# Antibody Fv mutants against a bacterial DUF2283 domain-containing protein

Target, the DUF2283 domain-containing protein: MNIAYFKDMDSLYVEISPENPARSWEAHEGIVLNLSEDGRVVGIEIEKASQATNLDILKIGGFPGQIEIIDKNTSGSTH

Starting Fv, numbered sequentially along each chain: VH: QVQLQESGPGLVKPSQTLSLTCSFSGFSFTSMYVLIGWIRQPSGKGLEWLAYIYGDDDKGYNPSLKSRLTISKDTSKNQVSLKITSVTAADTAVYFCARRYHSSKFYWGQGTLVTVSS VL: DIQMTQSTSSLSASVGDRVTITCRASQRLFSRLAWYQQKPGKAVKLLIFYTSTLQSGVPSRFSGSGSGTDYTLTISSLQQEDFATYFCQQSVRSPFTFGQGTKLEIK

A model of the two together, with the target as the first chain:
């Protein structure tokens, strides 16, 4: 799973799968689901994310894998 | 049903201000999620992004041109305007407006040619 | 700014050929890449968005792929009407920059 924040556009993306999307569905204003050909969610885009949630902190509980912070191009958590 | 149409002066003299209008229909331009942008293409050259404006008046400019650009909207007229000050022959181009549906998907107008000539 | 590079400015091919056009970004795009077709003096036509999602009405011989900084547009069997210039565009951050274009010429 990959989480990216695009500062200039205030867009938050959650990559569920690296599979390329076949179609997109706007589930709610500012929330887009990217779907595989067979209808699985491969990504979630949240537009104007700073108005939708608090970006000052990311709390992750019970995640079973490694957590990696990528600082060069994107940040999944920052203060 | 979504339509965008650019209009401009056709011919502008050097050092003047170029004013462009994007007239649109088929959607509401009041949402903070709807973006209209401007792109230009000089003859025989590539595409250059100029500016954007959201329905909530959030806006941004290409840094290389920022000092010369002003983008604005008139929600009651369903129009977005772009002004470029102090034009030169380098500003001769076809100018497009485009609406963004979501992050990588733009719907473009047909474009309008502006020539900067004495 | 994110720089978009199409290293091939012009390409010649015959009807029926498989053609691949490449685009490289100076930063990761997270699949926020589109491909456009433009014929001389004509409007810009969207072909592909989100790297690989085909726009409605675009023939299935067009496909897109890629990840990270490297992306491709493929035409599986070139047709006469595919003579055009092809541009990539990133939509990660403003300015939403374009590649320089690849002109596809039919032999």
């Amino acid at each position: 799973m990959n989480i990216a924040y695009f500062k200039d556009m205030d867009s938050l993306y959650v990559e569920i799968s690296p599979e390329n999307p076949a179609r997109s569905w706007e589930a709610h204003e500012g929330i887009v689901l990217n779907l595989s050909e067979d209808g699985r969610v491969v990504g979630i885009e949240i537009e104007k994310a700073s108005q939708a949630t608090n970006l000052d902190i990311l709390k992750i509980g019970g995640f079973p894998g490694q957590i990696e912070i990528i600082d060069k191009n994107t940040s999944g958590s920052t203060h | 049903q979504v339509q965008l149409q650019e209009s401009g002066p056709g011919l502008v003299k050097p050092s003047q201000t170029l004013s462009l209008t994007c007239s649109f229909s088929g959607f509401s331009f009041t949402s903070m999620y709807v973006l209209i942008g401007w792109i230009r293409q000089p003859s025989g050259k590539g595409l250059e992004w100029l500016a954007y404006i959201y329905g909530d008046d959030d806006k941004g400019y290409n840094p290389s041109l920022k000092s010369r650009l002003t983008i604005s909207k008139d929600t009651s007229k369903n129009q977005v305007s772009l002004k470029i000050t102090s034009v030169t022959a380098a500003d001769t181009a076809v100018y497009f407006c485009a609406r963004r549906y979501h992050s990588s998907k733009f719907y473009w107008g047909q474009g309008t040619l502006v020539t900067v000539s004495s | 700014d994110i720089q978009m590079t199409q290293s091939t400015s012009s390409l010649s091919a015959s009807v029926g050929d498989r053609v691949t056009i490449t685009c490289r970004a100076s930063q990761r795009l997270f699949s926020r890449l589109a491909w456009y077709q433009q014929k001389p003096g004509k409007a810009v036509k969207l072909l592909i968005f989100y790297t690989s999602t085909l726009q409605s009405g675009v023939p299935s011989r067009f496909s897109g792929s890629g990840s990270g900084t490297d992306y491709t547009l493929t035409i599986s069997s070139l047709q006469q009407e595919d003579f055009a210039t092809y541009f990539c565009q990133q939509s990660v951050r403003s300015p939403f920059t374009f590649g320089q274009g690849t002109k596809l010429e039919i032999k």

Binding has not been measured, and every structure and outcome here is a computed prediction.

1. With S to D at heavy position 31 and M to S at heavy position 32, does the Fv still hold the target as well? No, it is predicted to hold less well, so the starting design remains the incumbent. Heavy S31 hydrogen-bonds to target E29, and heavy M32 rests against target K48 and Q51. The mutant cannot be placed reliably, though an aspartate beside that glutamate could be repelled.

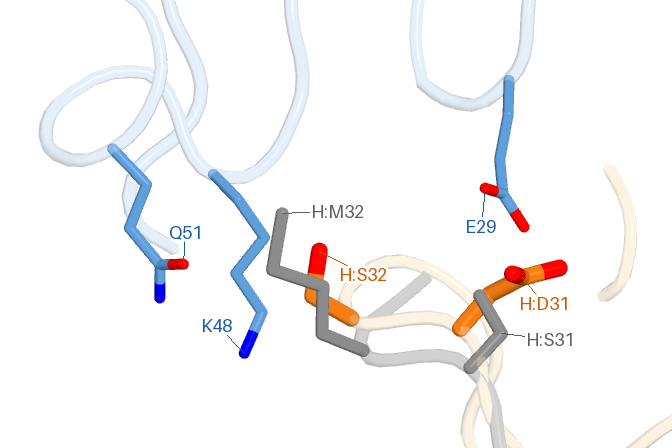
S to D at heavy position 31 and M to S at 32, overlaid on the incumbent's pose, with old side chains gray, new ones orange and target E29, K48 and Q51 blue. In every panel, a dashed line is a polar contact in that particular model; only those that persist from model to model count as bonds in the text.

2. What happens to binding with T to L at light position 51 and R to S at light position 93? It is predicted to rise, and this mutant becomes the incumbent. Light T51 only grazes target N20, whereas leucine lies against N20 and P21. Light S93 hydrogen-bonds to target D8, which the arginine merely leans on. Heavy H102 also gains hydrogen bonds to target E26 and E47. Either mutation could be responsible.

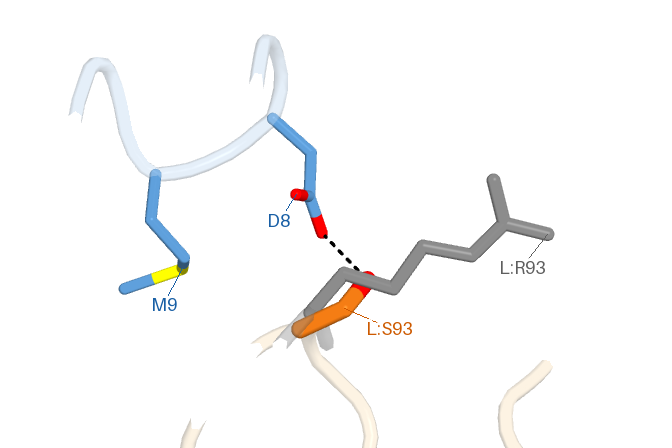
R to S at light position 93, with target D8 and M9.

3. Should Y to F at heavy position 54 and Y to M at light position 50 give weaker binding than the incumbent's? No, the prediction is stronger binding, and both carry forward. Heavy F54 keeps the contacts with target M9 and K48, suggesting the hydroxyl is dispensable. Light Y50 touches target S24 and V32, while methionine spans P21, R23, S24 and N34. Their separate contributions are unknown.

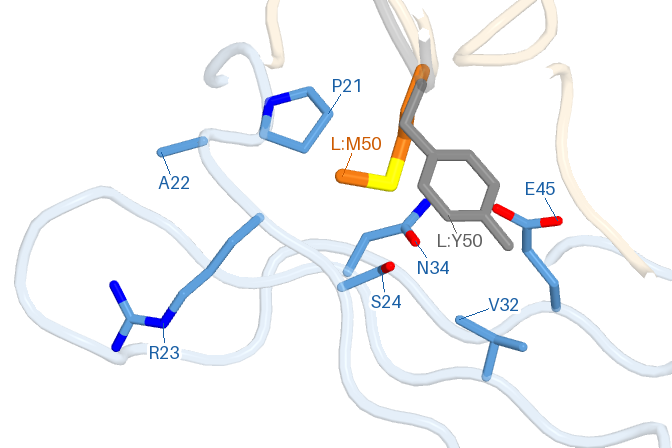
Y to M at light position 50, with target P21, R23, S24 and N34.

4. Does binding improve with the light mutations M to Y at position 50, L to V at 51 and S to Y at 93? Yes, modelled binding improves, making this the incumbent. The restored light Y50 covers target P21, A22 and R23, and light V51 retains target N20 but releases P21. Light S93, by now only brushing target D8 and M9, gives way to a ring against target F6. That aromatic pairing may help, although it is not tested alone.

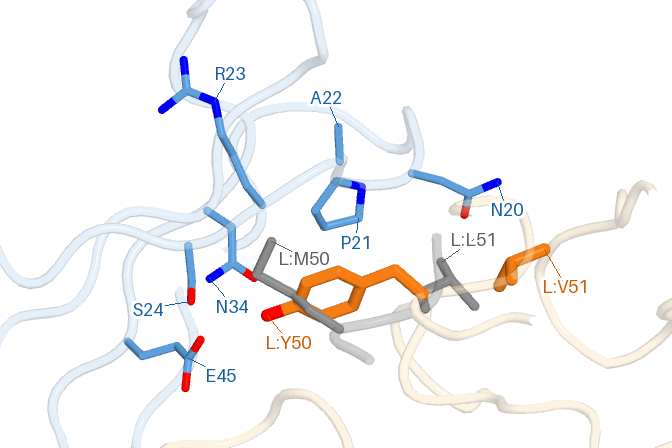
M to Y at light position 50 and L to V at 51, with target N20, P21, A22 and R23.

5. Does a mutant with Y to L at heavy position 101 and F to S at light position 30 keep its grip? No, its predicted grip is far weaker, and the incumbent stays. Heavy Y101 hydrogen-bonds to target E26, and light F30 nestles among target N2, A4, F6 and Y13. No dependable pose emerges, but leucine lacks the bonding hydroxyl, and serine is probably too small to cover that largely nonpolar patch.

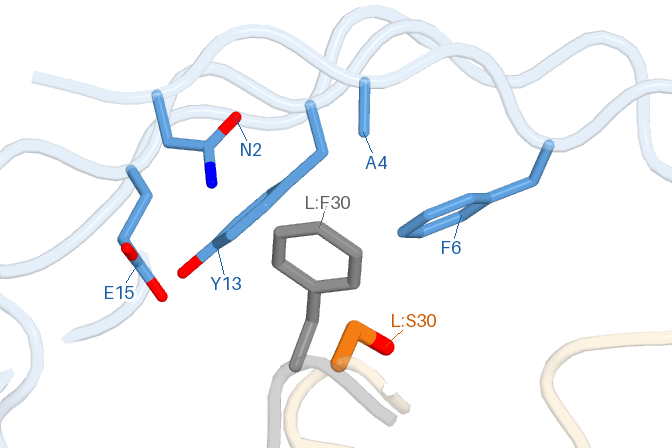
F to S at light position 30, overlaid on the incumbent's pose, with target N2, A4, F6 and Y13.

6. How does binding respond to F to W at heavy position 54 and S to M at light position 94? It is expected to fall sharply, so neither is kept. Heavy W54 still meets target M9 and K48, and light M94 preserves the backbone hydrogen bond to target D8. However, the pose shifts, and heavy S103 loses its hydrogen bond to target E45. The added bulk may displace the Fv.

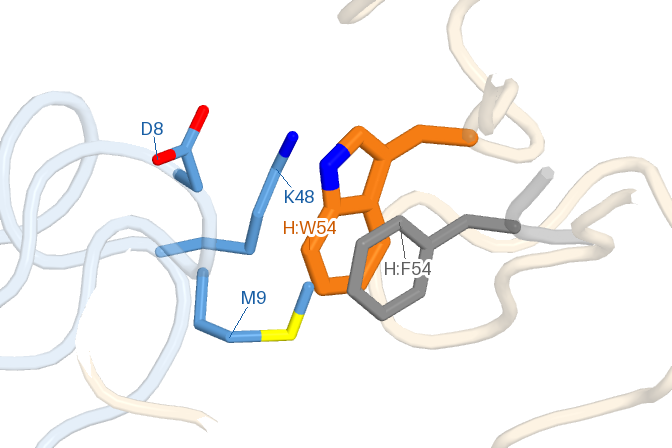
F to W at heavy position 54, with target D8, M9 and K48.

7. Should a mutant with F to Y at heavy position 54 and S to N at light position 31 bind worse? Yes, it is computed to bind far worse and is dropped. In the incumbent, heavy F54 touches target M9 and K48, while light S31 fits against target N20 and P21, hydrogen-bonding to N20. The mutant's placement is uncertain. Earlier designs accommodate heavy Y54, which casts some suspicion on the larger asparagine.

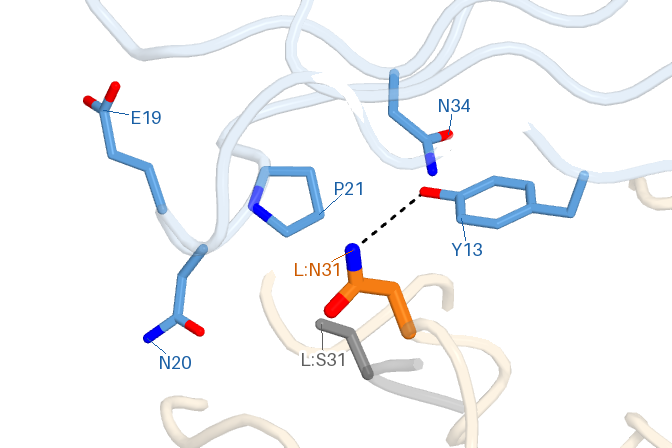
S to N at light position 31, with target N20, P21 and N34.

8. Compared with the incumbent, do M to S at heavy position 32 and H to N at heavy position 102 improve binding? No, predicted binding is on a par, and the incumbent stands. Heavy S32 still touches target K48 but hydrogen-bonds to target E29 instead. Heavy N102 gives up histidine's contacts with target E26, V32 and E47 and only skims S24. A new salt bridge from heavy R100 to target E47 may help compensate.

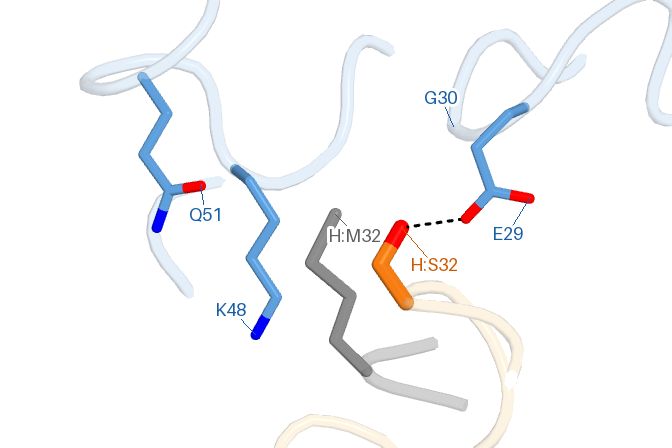
M to S at heavy position 32, with target E29 and K48.

9. Is the target held as well after Y to F at heavy position 101, S to E at light position 31 and Y to R at light position 93? No, the modelled hold is much weaker, and none is retained. Heavy F101 loses the hydrogen bond to target E26, and light R93 abandons target F6. Light E31 trades a hydrogen bond to target N20 for a place near the like-charged target E15. Each change plausibly hurts.

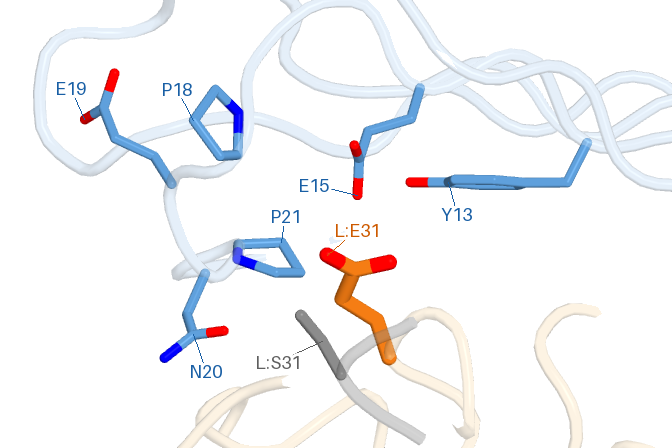
S to E at light position 31, with target E15, N20 and P21.

10. What becomes of binding with M to A at heavy position 32 and H to M at heavy position 102? It is predicted to go down, leaving the incumbent in place. Heavy A32 still touches target K48 but loses the backbone hydrogen bond. Heavy M102 lies against target S24, W25 and V32, without histidine's bond to E47. Heavy Y101 also loses its bond to target E26, so this acidic patch may be short of polar partners.

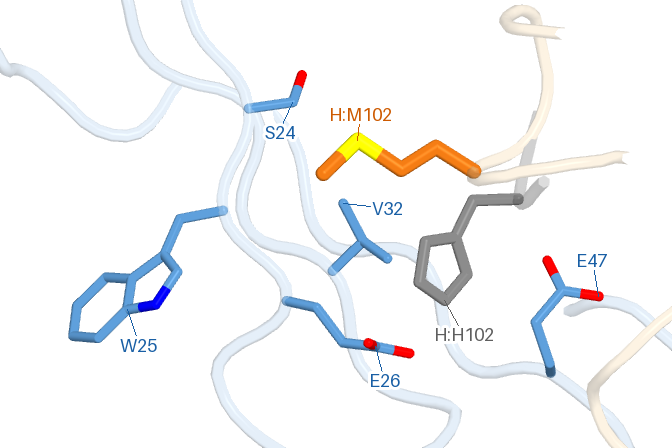
H to M at heavy position 102, with target S24, W25, V32 and E47.

11. Should D to Y at heavy position 56, F to N at light position 30 and Y to Q at light position 50 weaken binding? Yes, predicted binding is far weaker, and all are discarded. Heavy D56 scarcely reaches target K48 and Q51, whereas light F30 covers the patch around target F6 and light Y50 lines target P21 to R23. The new contacts cannot be trusted, but replacing both rings with amides probably sacrifices packing.

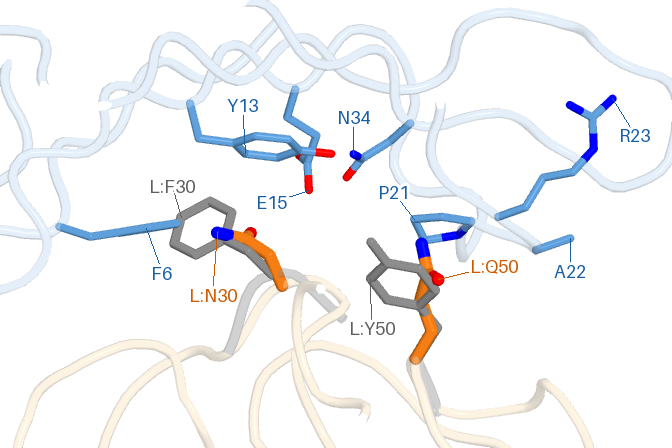
F to N at light position 30 and Y to Q at 50, overlaid on the incumbent's pose, with target F6, Y13, P21 and R23.

12. Is binding improved by D to K at heavy position 58, T to L at light position 53 and V to W at light position 92? No, computed binding declines steeply, and the incumbent remains. Reversing the charge of heavy D58 removes its salt bridge to target K48. Light L53 touches target A22 but lacks threonine's hydrogen bonds to the P21 and A22 backbone. Light W92 keeps target F6 and adds Y13, apparently without offsetting those losses.

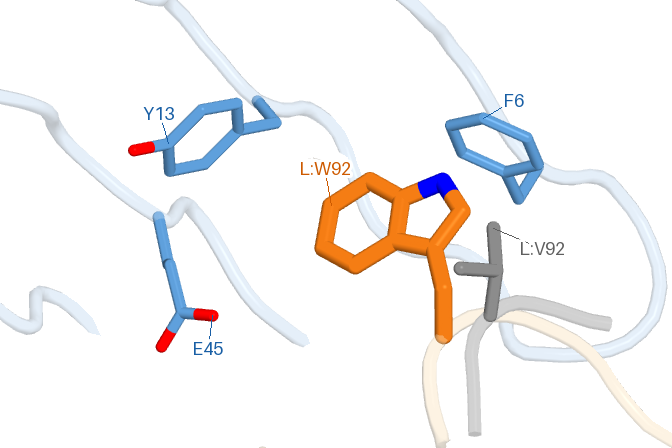
V to W at light position 92, with target F6, Y13 and E45.

13. Does the Fv hold on as well with Y to Q at heavy position 33, F to E at heavy position 54 and Y to L at light position 93? No, a far weaker hold is predicted, and the mutant is set aside. The rings removed are heavy Y33 against target E29, G30, E47 and K48, heavy F54 against target M9 and K48, and light Y93 against target F6. Lost aromatic packing is a plausible cause, though the mutant's pose is unresolved.

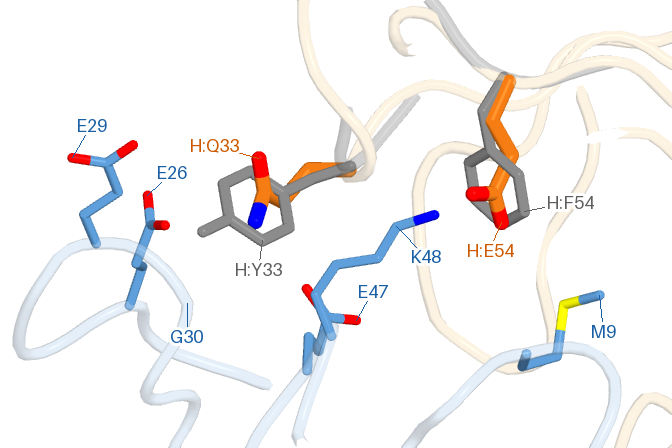
Y to Q at heavy position 33 and F to E at 54, overlaid on the incumbent's pose, with target M9, E29, E47 and K48.

14. What happens to binding with V to S at light position 51 and V to I at light position 92? It is expected to drop greatly, so both valines stay. Light S51 swaps packing against target N20 for a hydrogen bond, and light I92 still meets target F6. Elsewhere, heavy L35 leaves target M9 and light F30 leaves target N2. These modest changes do not explain so large a fall.

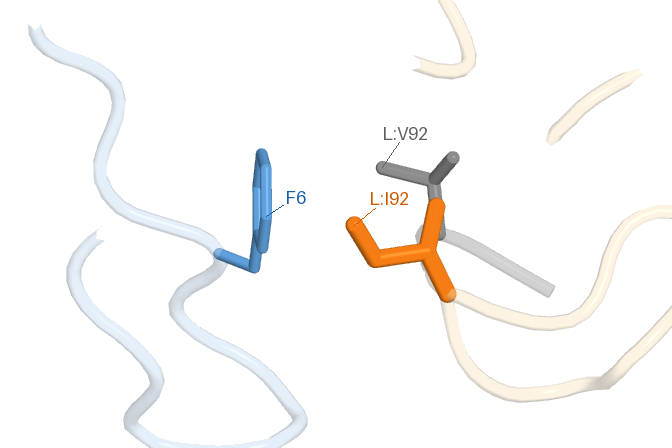
V to I at light position 92, with target F6.

15. Should a mutant with S to N at light position 31 and Y to R at light position 93 bind worse than the incumbent? Yes, it is predicted to bind far worse and is not kept. Light N31 touches target P21 but loses serine's hydrogen bond to N20. Light R93 moves from target F6 to D8, forming no salt bridge. Either loss may matter, as both mutations also appear in other poor performers.

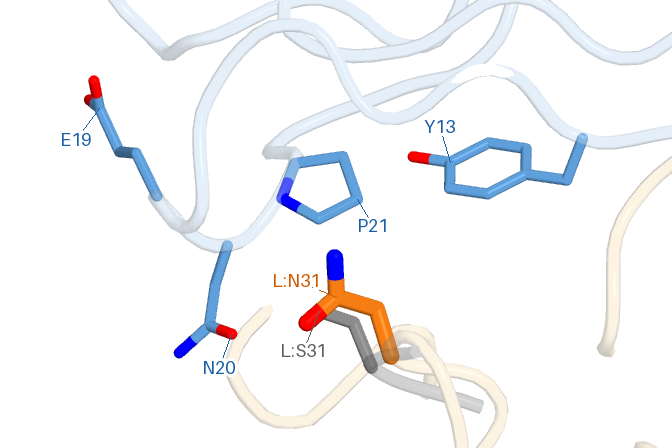
S to N at light position 31, with target N20 and P21.

The best design overall is mutant 4, predicted to bind far better than the start. Its net mutations are Y to F at heavy position 54, T to V at light position 51 and R to Y at light position 93.

Its sequence: VH: QVQLQESGPGLVKPSQTLSLTCSFSGFSFTSMYVLIGWIRQPSGKGLEWLAYIFGDDDKGYNPSLKSRLTISKDTSKNQVSLKITSVTAADTAVYFCARRYHSSKFYWGQGTLVTVSS VL: DIQMTQSTSSLSASVGDRVTITCRASQRLFSRLAWYQQKPGKAVKLLIFYVSTLQSGVPSRFSGSGSGTDYTLTISSLQQEDFATYFCQQSVYSPFTFGQGTKLEIK

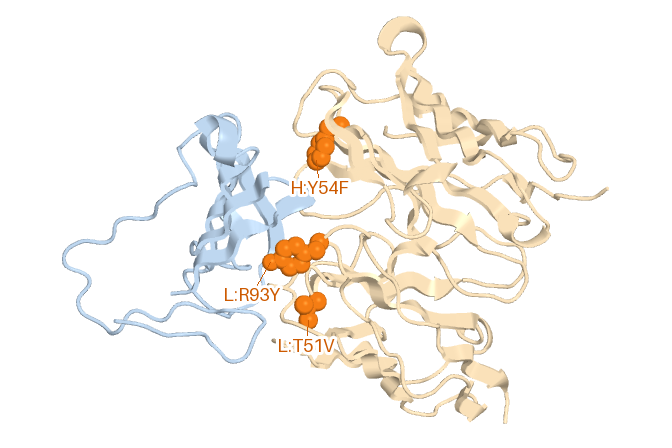
The final complex, with the target pale blue, the binder pale orange and side chains that differ from the start as orange spheres.

Because the mutations come in groups, preferences at single positions are inferences. The predictions favor aromatic rings at light 30 and 93 around target F6, tyrosine at heavy 33 beside target E47 and K48, and phenylalanine at heavy 54 against target M9. They favor an acid at heavy 58 for target K48, and hydrogen-bonding side chains at heavy 101 to 103 for target E26, E47 and E45. Along target N20 to A22, small hydroxyl-bearing residues suit light 31 and 53, with valine or leucine at light 51. Light 50 accepts tyrosine or methionine, and heavy 32 and 102 tolerate serine and asparagine as a pair.

The predictions disfavor replacing the contacting rings with nonaromatic polar residues, adding bulk at heavy 54 or light 31 and 92, and placing like charges near target E15, E29 or K48.